# Shaping a minibinder against a DUF4198 protein

The target is a DUF4198 domain-containing protein from a candidate division KSB1 bacterium, and the sequence shown may be just one domain of it.

Target sequence: MKKSPLLFISLFLFFSFFSCKKGSGNNPTISYYFRGTVYLNNIPTPDITVKLGIRDSSKFIGGLDWDENRETKTDSDGKYEFKITETHAEPHGWTWKVRALNPGTGEWTDWIYGGTVTAGKNGAGTLDIYM

The binder is a 94-residue minibinder that meets the target through an N-terminal loop and two helices.

Starting sequence: QYYRNFNQQDLERYFEYYYEYLRNVARQYRRQGNREQRRQVLQNLRDERYWFRYRFQEYERAHEDEDEETRRRRRRRFRQILAFFEYLLALYAQ

Predicted structure:
């Protein structure tokens, strides 16, 4: 069976593309997503304020200080999403936590911890919030 | 190499973080979120157990030259926190 030069070139270019990115001295840029649905009384609820806390999980203890400066609001389906884009020299991960502001009480829920999101898992974590 | 830069105080803070994480997860179970949230938390527990084990193992490898009593004491603490993980994993899997 004769192997197509075009297929071989395509595979080679794909591999070369990844190699060039790693070998260029420039660190890759990776997007991380933190998602979920907020339920108020078991109903997906729009316009709920959600706060994200993240911590650099590539460090043994250097990520002990939470970065908690990010907020968003749920969309018409009650869904929230945070996108973090970072450039790293090494494979990376983020430990994350979320909480929501209850519009009826004016109080934040407790933080719920979402674990670790890594680039190897398409950089996405999911955790629903129930109030 | 990277983990060689950390000392016993850093390790204590590392254990403290995971202990607080597990206490947070235990409180969530008592609130009785729905089945989907429990499934999400169960997956998060599995992922965090992996990272907890991995990073401790790297720290151990980078500090294998420390005295045996110090190493034995930190392994004892690691096992205690790991047992807490296993308890919650079993609880959430019910």

The site has two neighbouring parts. The target segment from S57 to L64 presents hydrophobic F60 and I61, while strands running from about I112 to L127 offer Y113, T116 and exposed backbone groups. The structures here are computed, not measured, so every effect on binding is a prediction.

Each trial alters the baseline, meaning the best design so far, and is compared with it. Replacements always refer to the binder.

## The binder's loop and helix 2

Trial 1 is Y2H+Q40E. Y2 packs on target K59 and hydrogen-bonds to the backbone of target F60, while Q40 lies against target L127 and D128, hydrogen-bonding to the latter. The modelled interaction gets stronger, and this variant becomes the baseline. Neither new residue holds a steady contact, but the binder shifts, bringing its Q1 onto target K59 and its F6 and D10 from target I61 to G63 and G62. The contacts do not explain the gain or show which replacement is responsible.

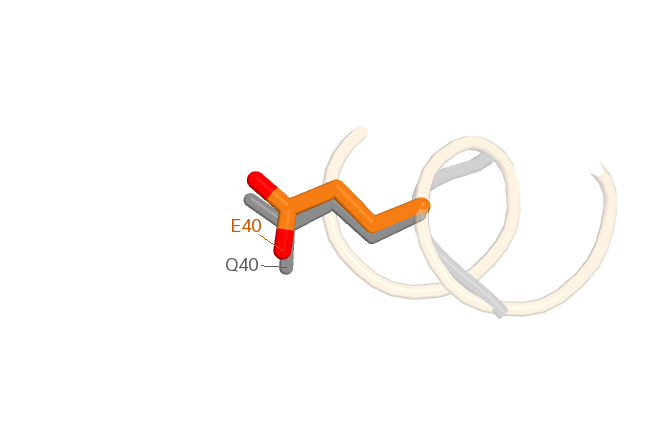
Q40E, with the old binder laid onto the new pose, the old side chain gray and the new one orange; target residues, blue in these close-ups, are too distant to be drawn here. Throughout, dashed lines are the polar contacts of just the one model drawn; only those that persist from model to model count as bonds in the text.

Trial 2 is H2Q+W51F. H2 has no steady partner, and W51 rests on target S57 and T116. The modelled interaction becomes much weaker, with no reliable placement of the binder. Losing the broad indole ring is a plausible cause, though this pair cannot separate it from the loop change.

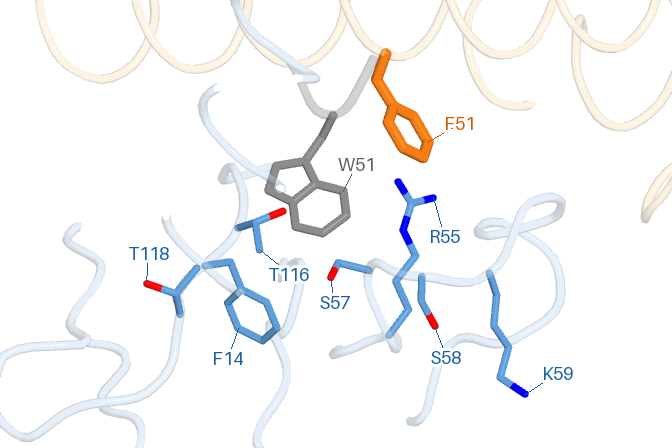
W51F with target residues including S57, S58, T116 and T118.

Trial 3, Y21L+R55H, involves both helices. Y21 covers target Y113, G114 and G115. Binder R55 hydrogen-bonds to target T95 and the backbone of S57 and K59, and packs on I61. The modelled interaction is essentially unchanged, so the baseline stays. In a different pose, L21 touches only target Y113, while H55 bonds to the target's S57 backbone and lies along S58, K59 and F60. Both replacements could be neutral, or their effects could cancel.

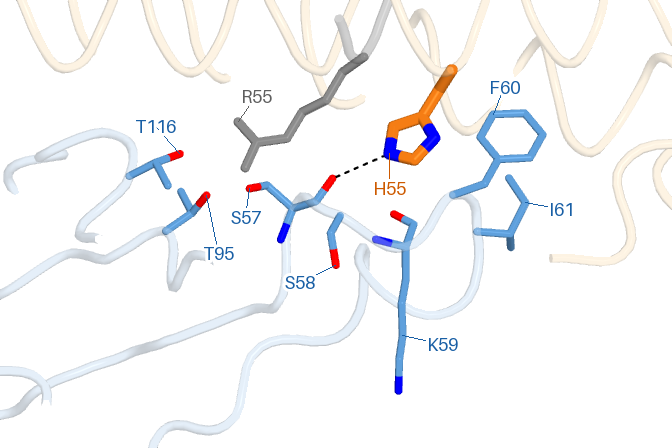
R55H with target S57 through I61, T95 and T116.

Trial 4 is F6H+Y50F. F6 packs on target F60 and G63, and Y50 only grazes target F14. There is no clear change in the modelled interaction, and neither replacement is kept. The pose shifts: H6 settles on target I61, F50 has no lasting contact, and binder L11 and Y14 add packing in the target's F60 and I61 patch. That repacking may make up for the lost phenyl ring at position 6.

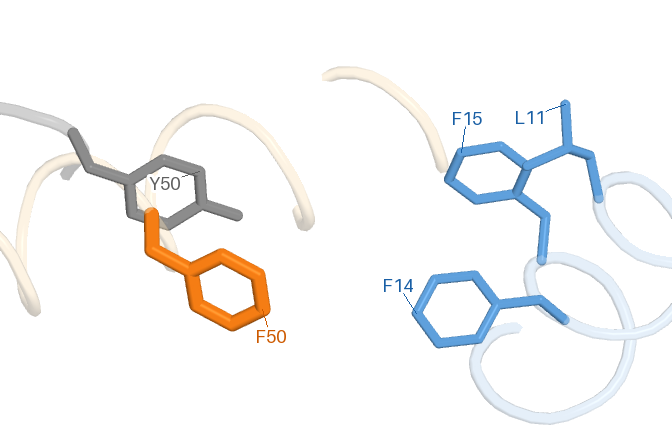
Y50F with target L11, F14 and F15.

Trial 5 is R31M+W51Q. R31 lies against target Y130, and W51 against target S57 and T116. This pair makes the modelled interaction much weaker. M31 still reaches target Y130, but Q51 loses steady contact, and the binder moves. Suspicion again falls on position 51, where a flexible amide offers little flat surface, although removing the charge of R31 may also matter.

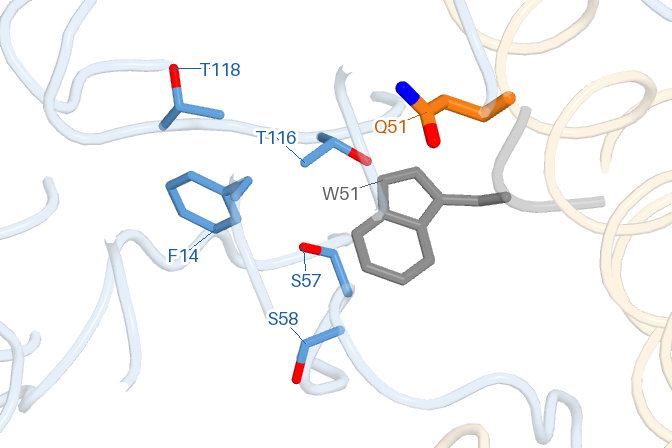
W51Q with target F14, S57, S58, T116 and T118.

## Helix 1 and the target's Y113 surface

Trial 6 is F6L+E20D. F6 touches target F60 and G63, while E20 packs on target Y113. A much weaker modelled interaction follows. L6 retains only target F60, D20 no longer holds Y113, and binder W51 slips off target S57. Aspartate is shorter than glutamate and less favorable in a helix, while leucine lacks the flat face of phenylalanine, so either could contribute.

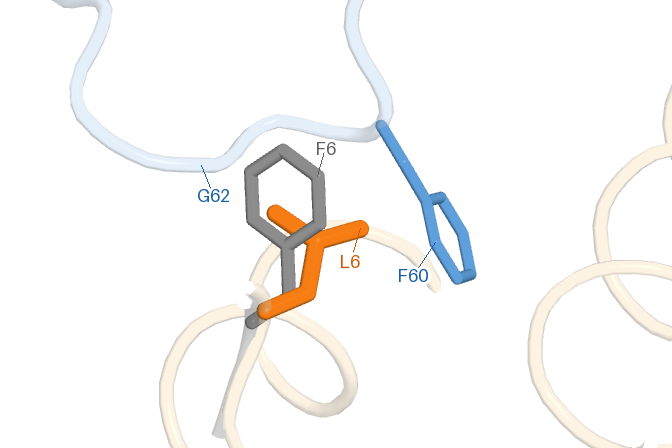
F6L with target F60 and G62, the old binder laid onto the new pose.

Trial 7 makes Y21L alone, replacing the ring that spans target Y113, G114 and G115. The modelled interaction weakens sharply, and the binder's position becomes uncertain. Glycines leave the strand backbone exposed, and a flat ring probably covers it better than branched leucine. Since the same replacement is tolerated in trial 3, R55H may be compensating there.

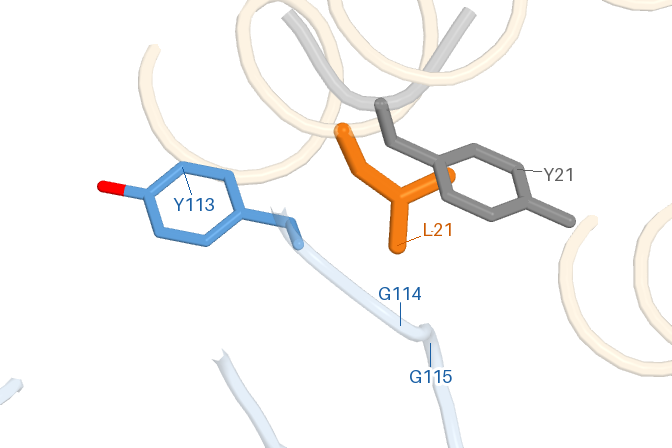
Y21L with target Y113, G114 and G115.

Trial 8 is Y17H+Q28Y. Y17 sits among target I61, W66, T95 and Y113 and hydrogen-bonds to the G115 backbone. Q28 just brushes target L127 and D128. Here the modelled interaction is far weaker, and no dependable pose emerges. Histidine may be too short to bridge both parts of the site as tyrosine does, but added bulk at position 28 could also interfere.

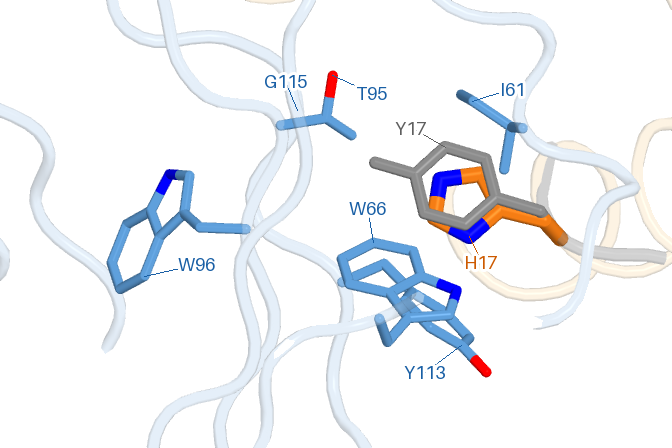
Y17H with target residues including I61, W66, T95, Y113 and G115, the variant laid onto the earlier design's pose.

## Helix 2 along the target's strands

Trial 9 is N44S+R53N. N44 lightly touches target G114 and T116, and R53 has no steady target partner. The modelled interaction gets much weaker, leaving the binder without a trustworthy placement. Such sparse contacts do not explain so large a loss. Serine may lack the reach to meet the strand, or replacing arginine with asparagine may destabilize the helix.

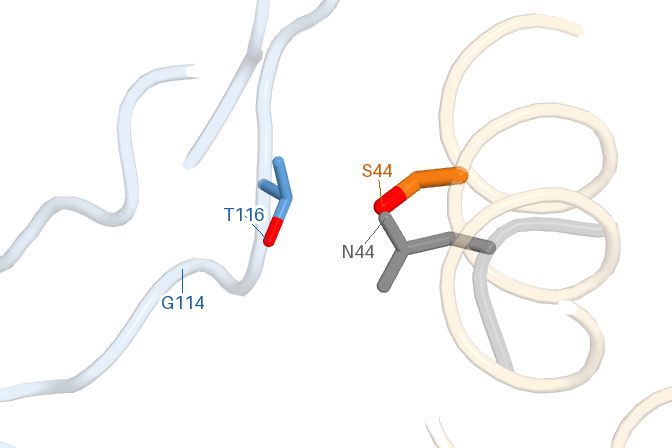
N44S with target G114 and T116.

Trial 10 makes W51F alone, changing the side chain that rests on target S57 and T116. The result is a far weaker modelled interaction. F51 holds no steady contact, and the pose shifts, pulling binder Y18 off target I61. This replacement alone could account for trial 2. The likely lesson is that aromatic character is not enough, because spanning these two parts of the target takes the larger indole.

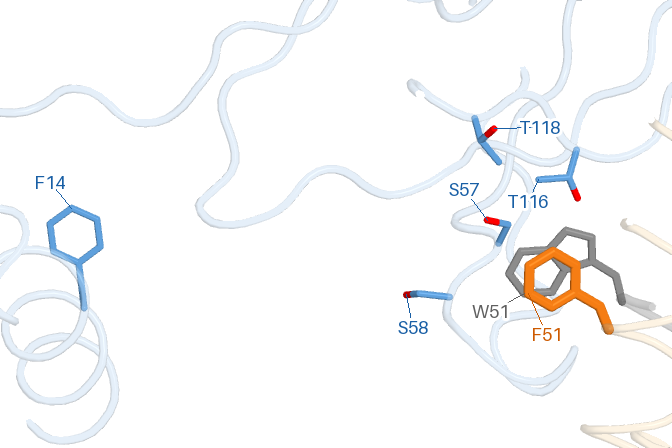
W51F with target F14, S57, S58, T116 and T118.

Trial 11 is W51Y+Y59R. W51 bridges target S57 and T116, and Y59 packs on target F60. The modelled interaction again becomes much weaker, with no reliable pose. Tyrosine's hydroxyl may be no substitute for tryptophan's second ring, in keeping with the other replacements here, but the simultaneous change at position 59 prevents a firm assignment.

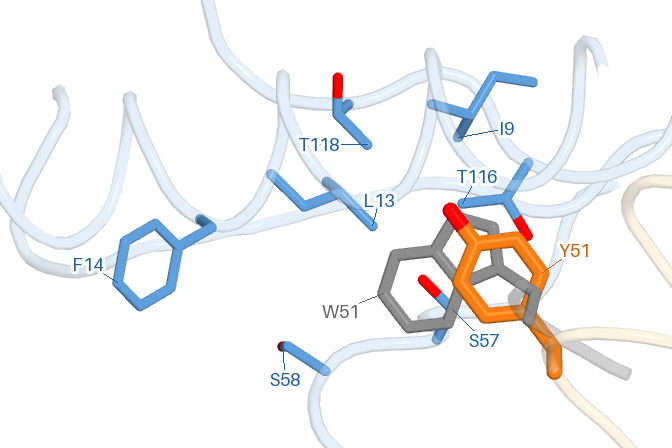
W51Y with target residues including F14, S57, S58, T116 and T118.

## Both helices across the site

Trial 12 is Y21F+Y59R. Y21 covers target Y113 through G115, and Y59 leans on target F60. Together they leave the modelled interaction far weaker. In the shifted pose, F21 keeps only target Y113, R59 has no lasting contact, and binder Y3 also leaves target F60. Charged arginine probably suits this hydrophobic patch poorly, though the missing hydroxyl at position 21 may count too.

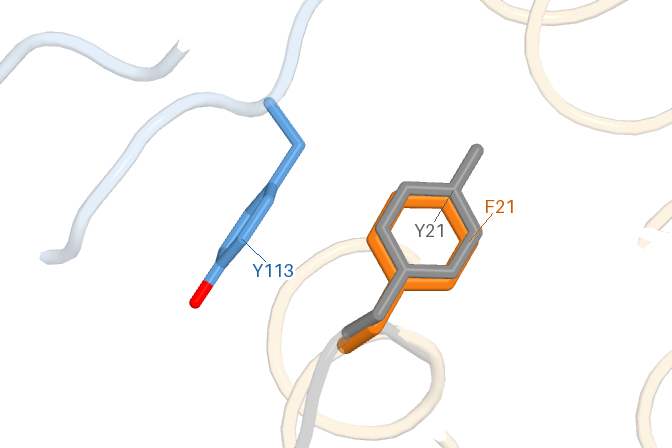
Y21F with target Y113, the old binder laid onto the new pose.

Trial 13 is E48Q+Y50L. E48 packs on target G115 and hydrogen-bonds to both backbone and side chain of target T116, while Y50 skims target F14. The modelled interaction weakens greatly, and the binder cannot be placed with confidence. An amide accepts hydrogen bonds less strongly than a carboxylate, which may loosen the hold on the strand. An effect of Y50L cannot be excluded.

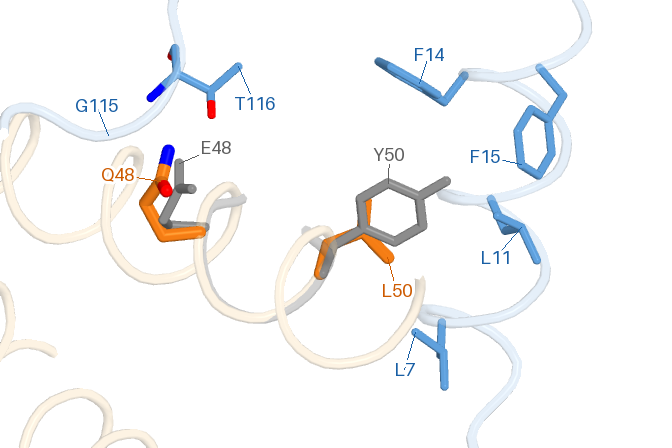
E48Q+Y50L with target residues including F14, G115 and T116, the variant laid onto the earlier design's pose.

Trial 14 is Y18R, at a tyrosine that packs on target I61. With this single replacement the modelled interaction gets much weaker and the pose is unresolved. Arginine probably covers an isoleucine less well than a ring does, and it adds positive charge to a site that already holds the target's R55 and K59.

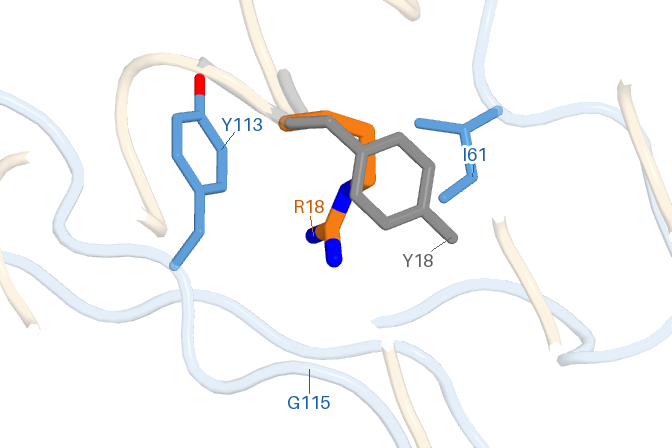
Y18R with target I61, Y113 and G115, the variant laid onto the earlier design's pose.

Trial 15 is D47N+Y54R. D47 forms a salt bridge with target K121, and Y54 has no steady target contact. The modelled interaction gets stronger, and both replacements join the baseline. N47 hydrogen-bonds to the target's T116 backbone and packs on T116 and T118, while R54 has no lasting partner. As the pose shifts, binder F6 and D10 return to target I61 and binder L11 meets target F60. An amide, which can both donate and accept hydrogen bonds, may suit the strand better than an acid, but D47N is not tested alone.

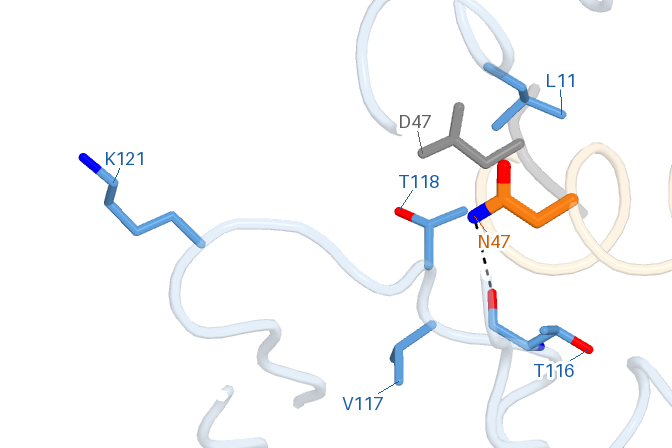
D47N with target residues including T116, V117, T118 and K121.

## The F60 patch and the strand edge

Trial 16 makes R55H alone. In the new baseline, binder R55 hydrogen-bonds to the target's S58 backbone and packs along S58, K59 and F60. A stronger modelled interaction results, and H55 is carried forward. It preserves that packing and bonds instead to the backbone of target S57 and K59. Elsewhere, binder Y14 gains target I61, and binder Q37 gains a hydrogen bond to target D128. A compact, mostly neutral imidazole probably fits this loop better than a long cation beside target K59, which also agrees with compensation in trial 3.

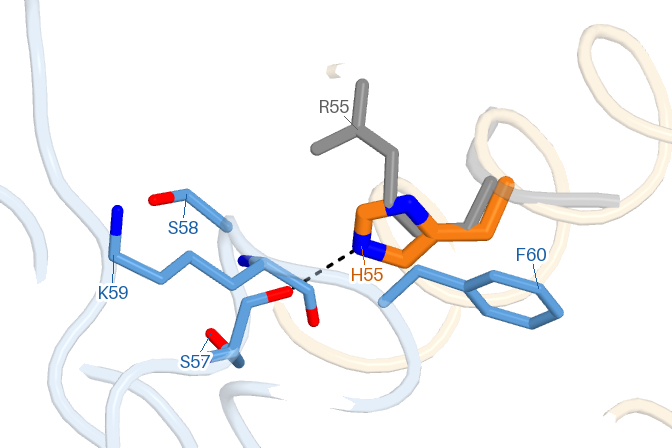
R55H with target S57, S58, K59 and F60.

Trial 17 is Y14F+Q37M. Y14 packs on target F60, I61 and L64. Q37 lies against target L127 and D128 and hydrogen-bonds to the backbone and side chain of D128. The modelled interaction gets weaker, so the baseline stands. F14 of the binder loses target I61, M37 trades target D128 for packing on I112, and H55 loses its bond to the target's K59 backbone. The added hydrophobic contact seems not to repay the lost polar ones, though the two replacements are not separated.

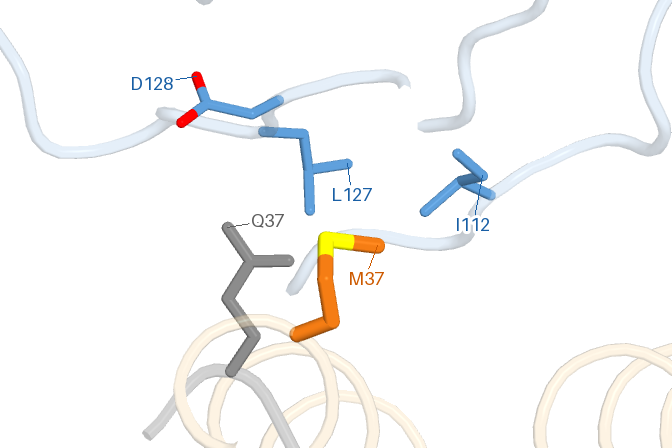
Q37M with target I112, L127 and D128, the old binder laid onto the new pose.

## What the target wants from a binder

The best design carries Y2H+Q40E+D47N+Y54R+R55H. Its modelled interaction is far stronger than that of the starting design, and its interface is predicted with confidence.

Final sequence: QHYRNFNQQDLERYFEYYYEYLRNVARQYRRQGNREQRREVLQNLRNERYWFRRHFQEYERAHEDEDEETRRRRRRRFRQILAFFEYLLALYAQ

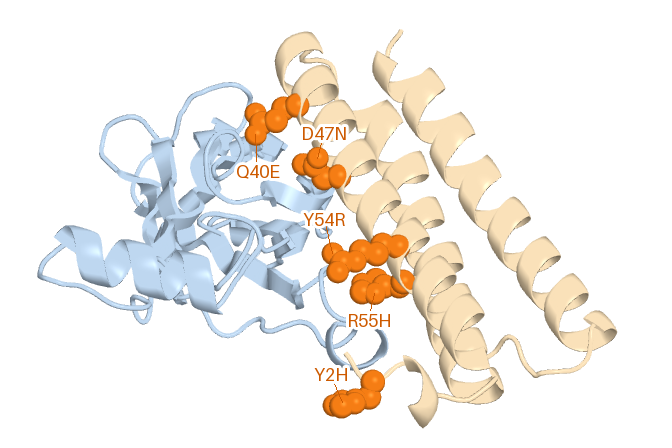
The final complex, with the target pale blue, the binder pale orange and side chains that differ from the start as orange spheres.

The predictions favor a largely aromatic cover for target F60 and I61, supplied by binder Y3, F6, L11, Y14 and Y59. Beside it, they favor histidine at position 55, bonding to the target's loop backbone, and tryptophan at 51, lying on target S57 and S58. On helix 1 they favor tyrosines: Y21 packs on target T95 and Y113, while Y17 and Y18 hydrogen-bond to target R55 in the final model.

Along the strands, the predictions favor polar side chains that reach the backbone. Binder Q37 bonds to target D128, E40 to T126, N44 to G114 and N47 to T116. Binder E48 and R31 form salt bridges with target R55 and D110, respectively.

Single replacements give the clearest predicted warnings: avoid shrinking W51, putting arginine at position 18 or introducing leucine alone at 21. Paired replacements suggest, less firmly, avoiding arginine at 59 and preserving Y17, Q37, N44 and E48. Because the modelled pose often shifts, each replacement is best judged across the whole interface and on the current baseline.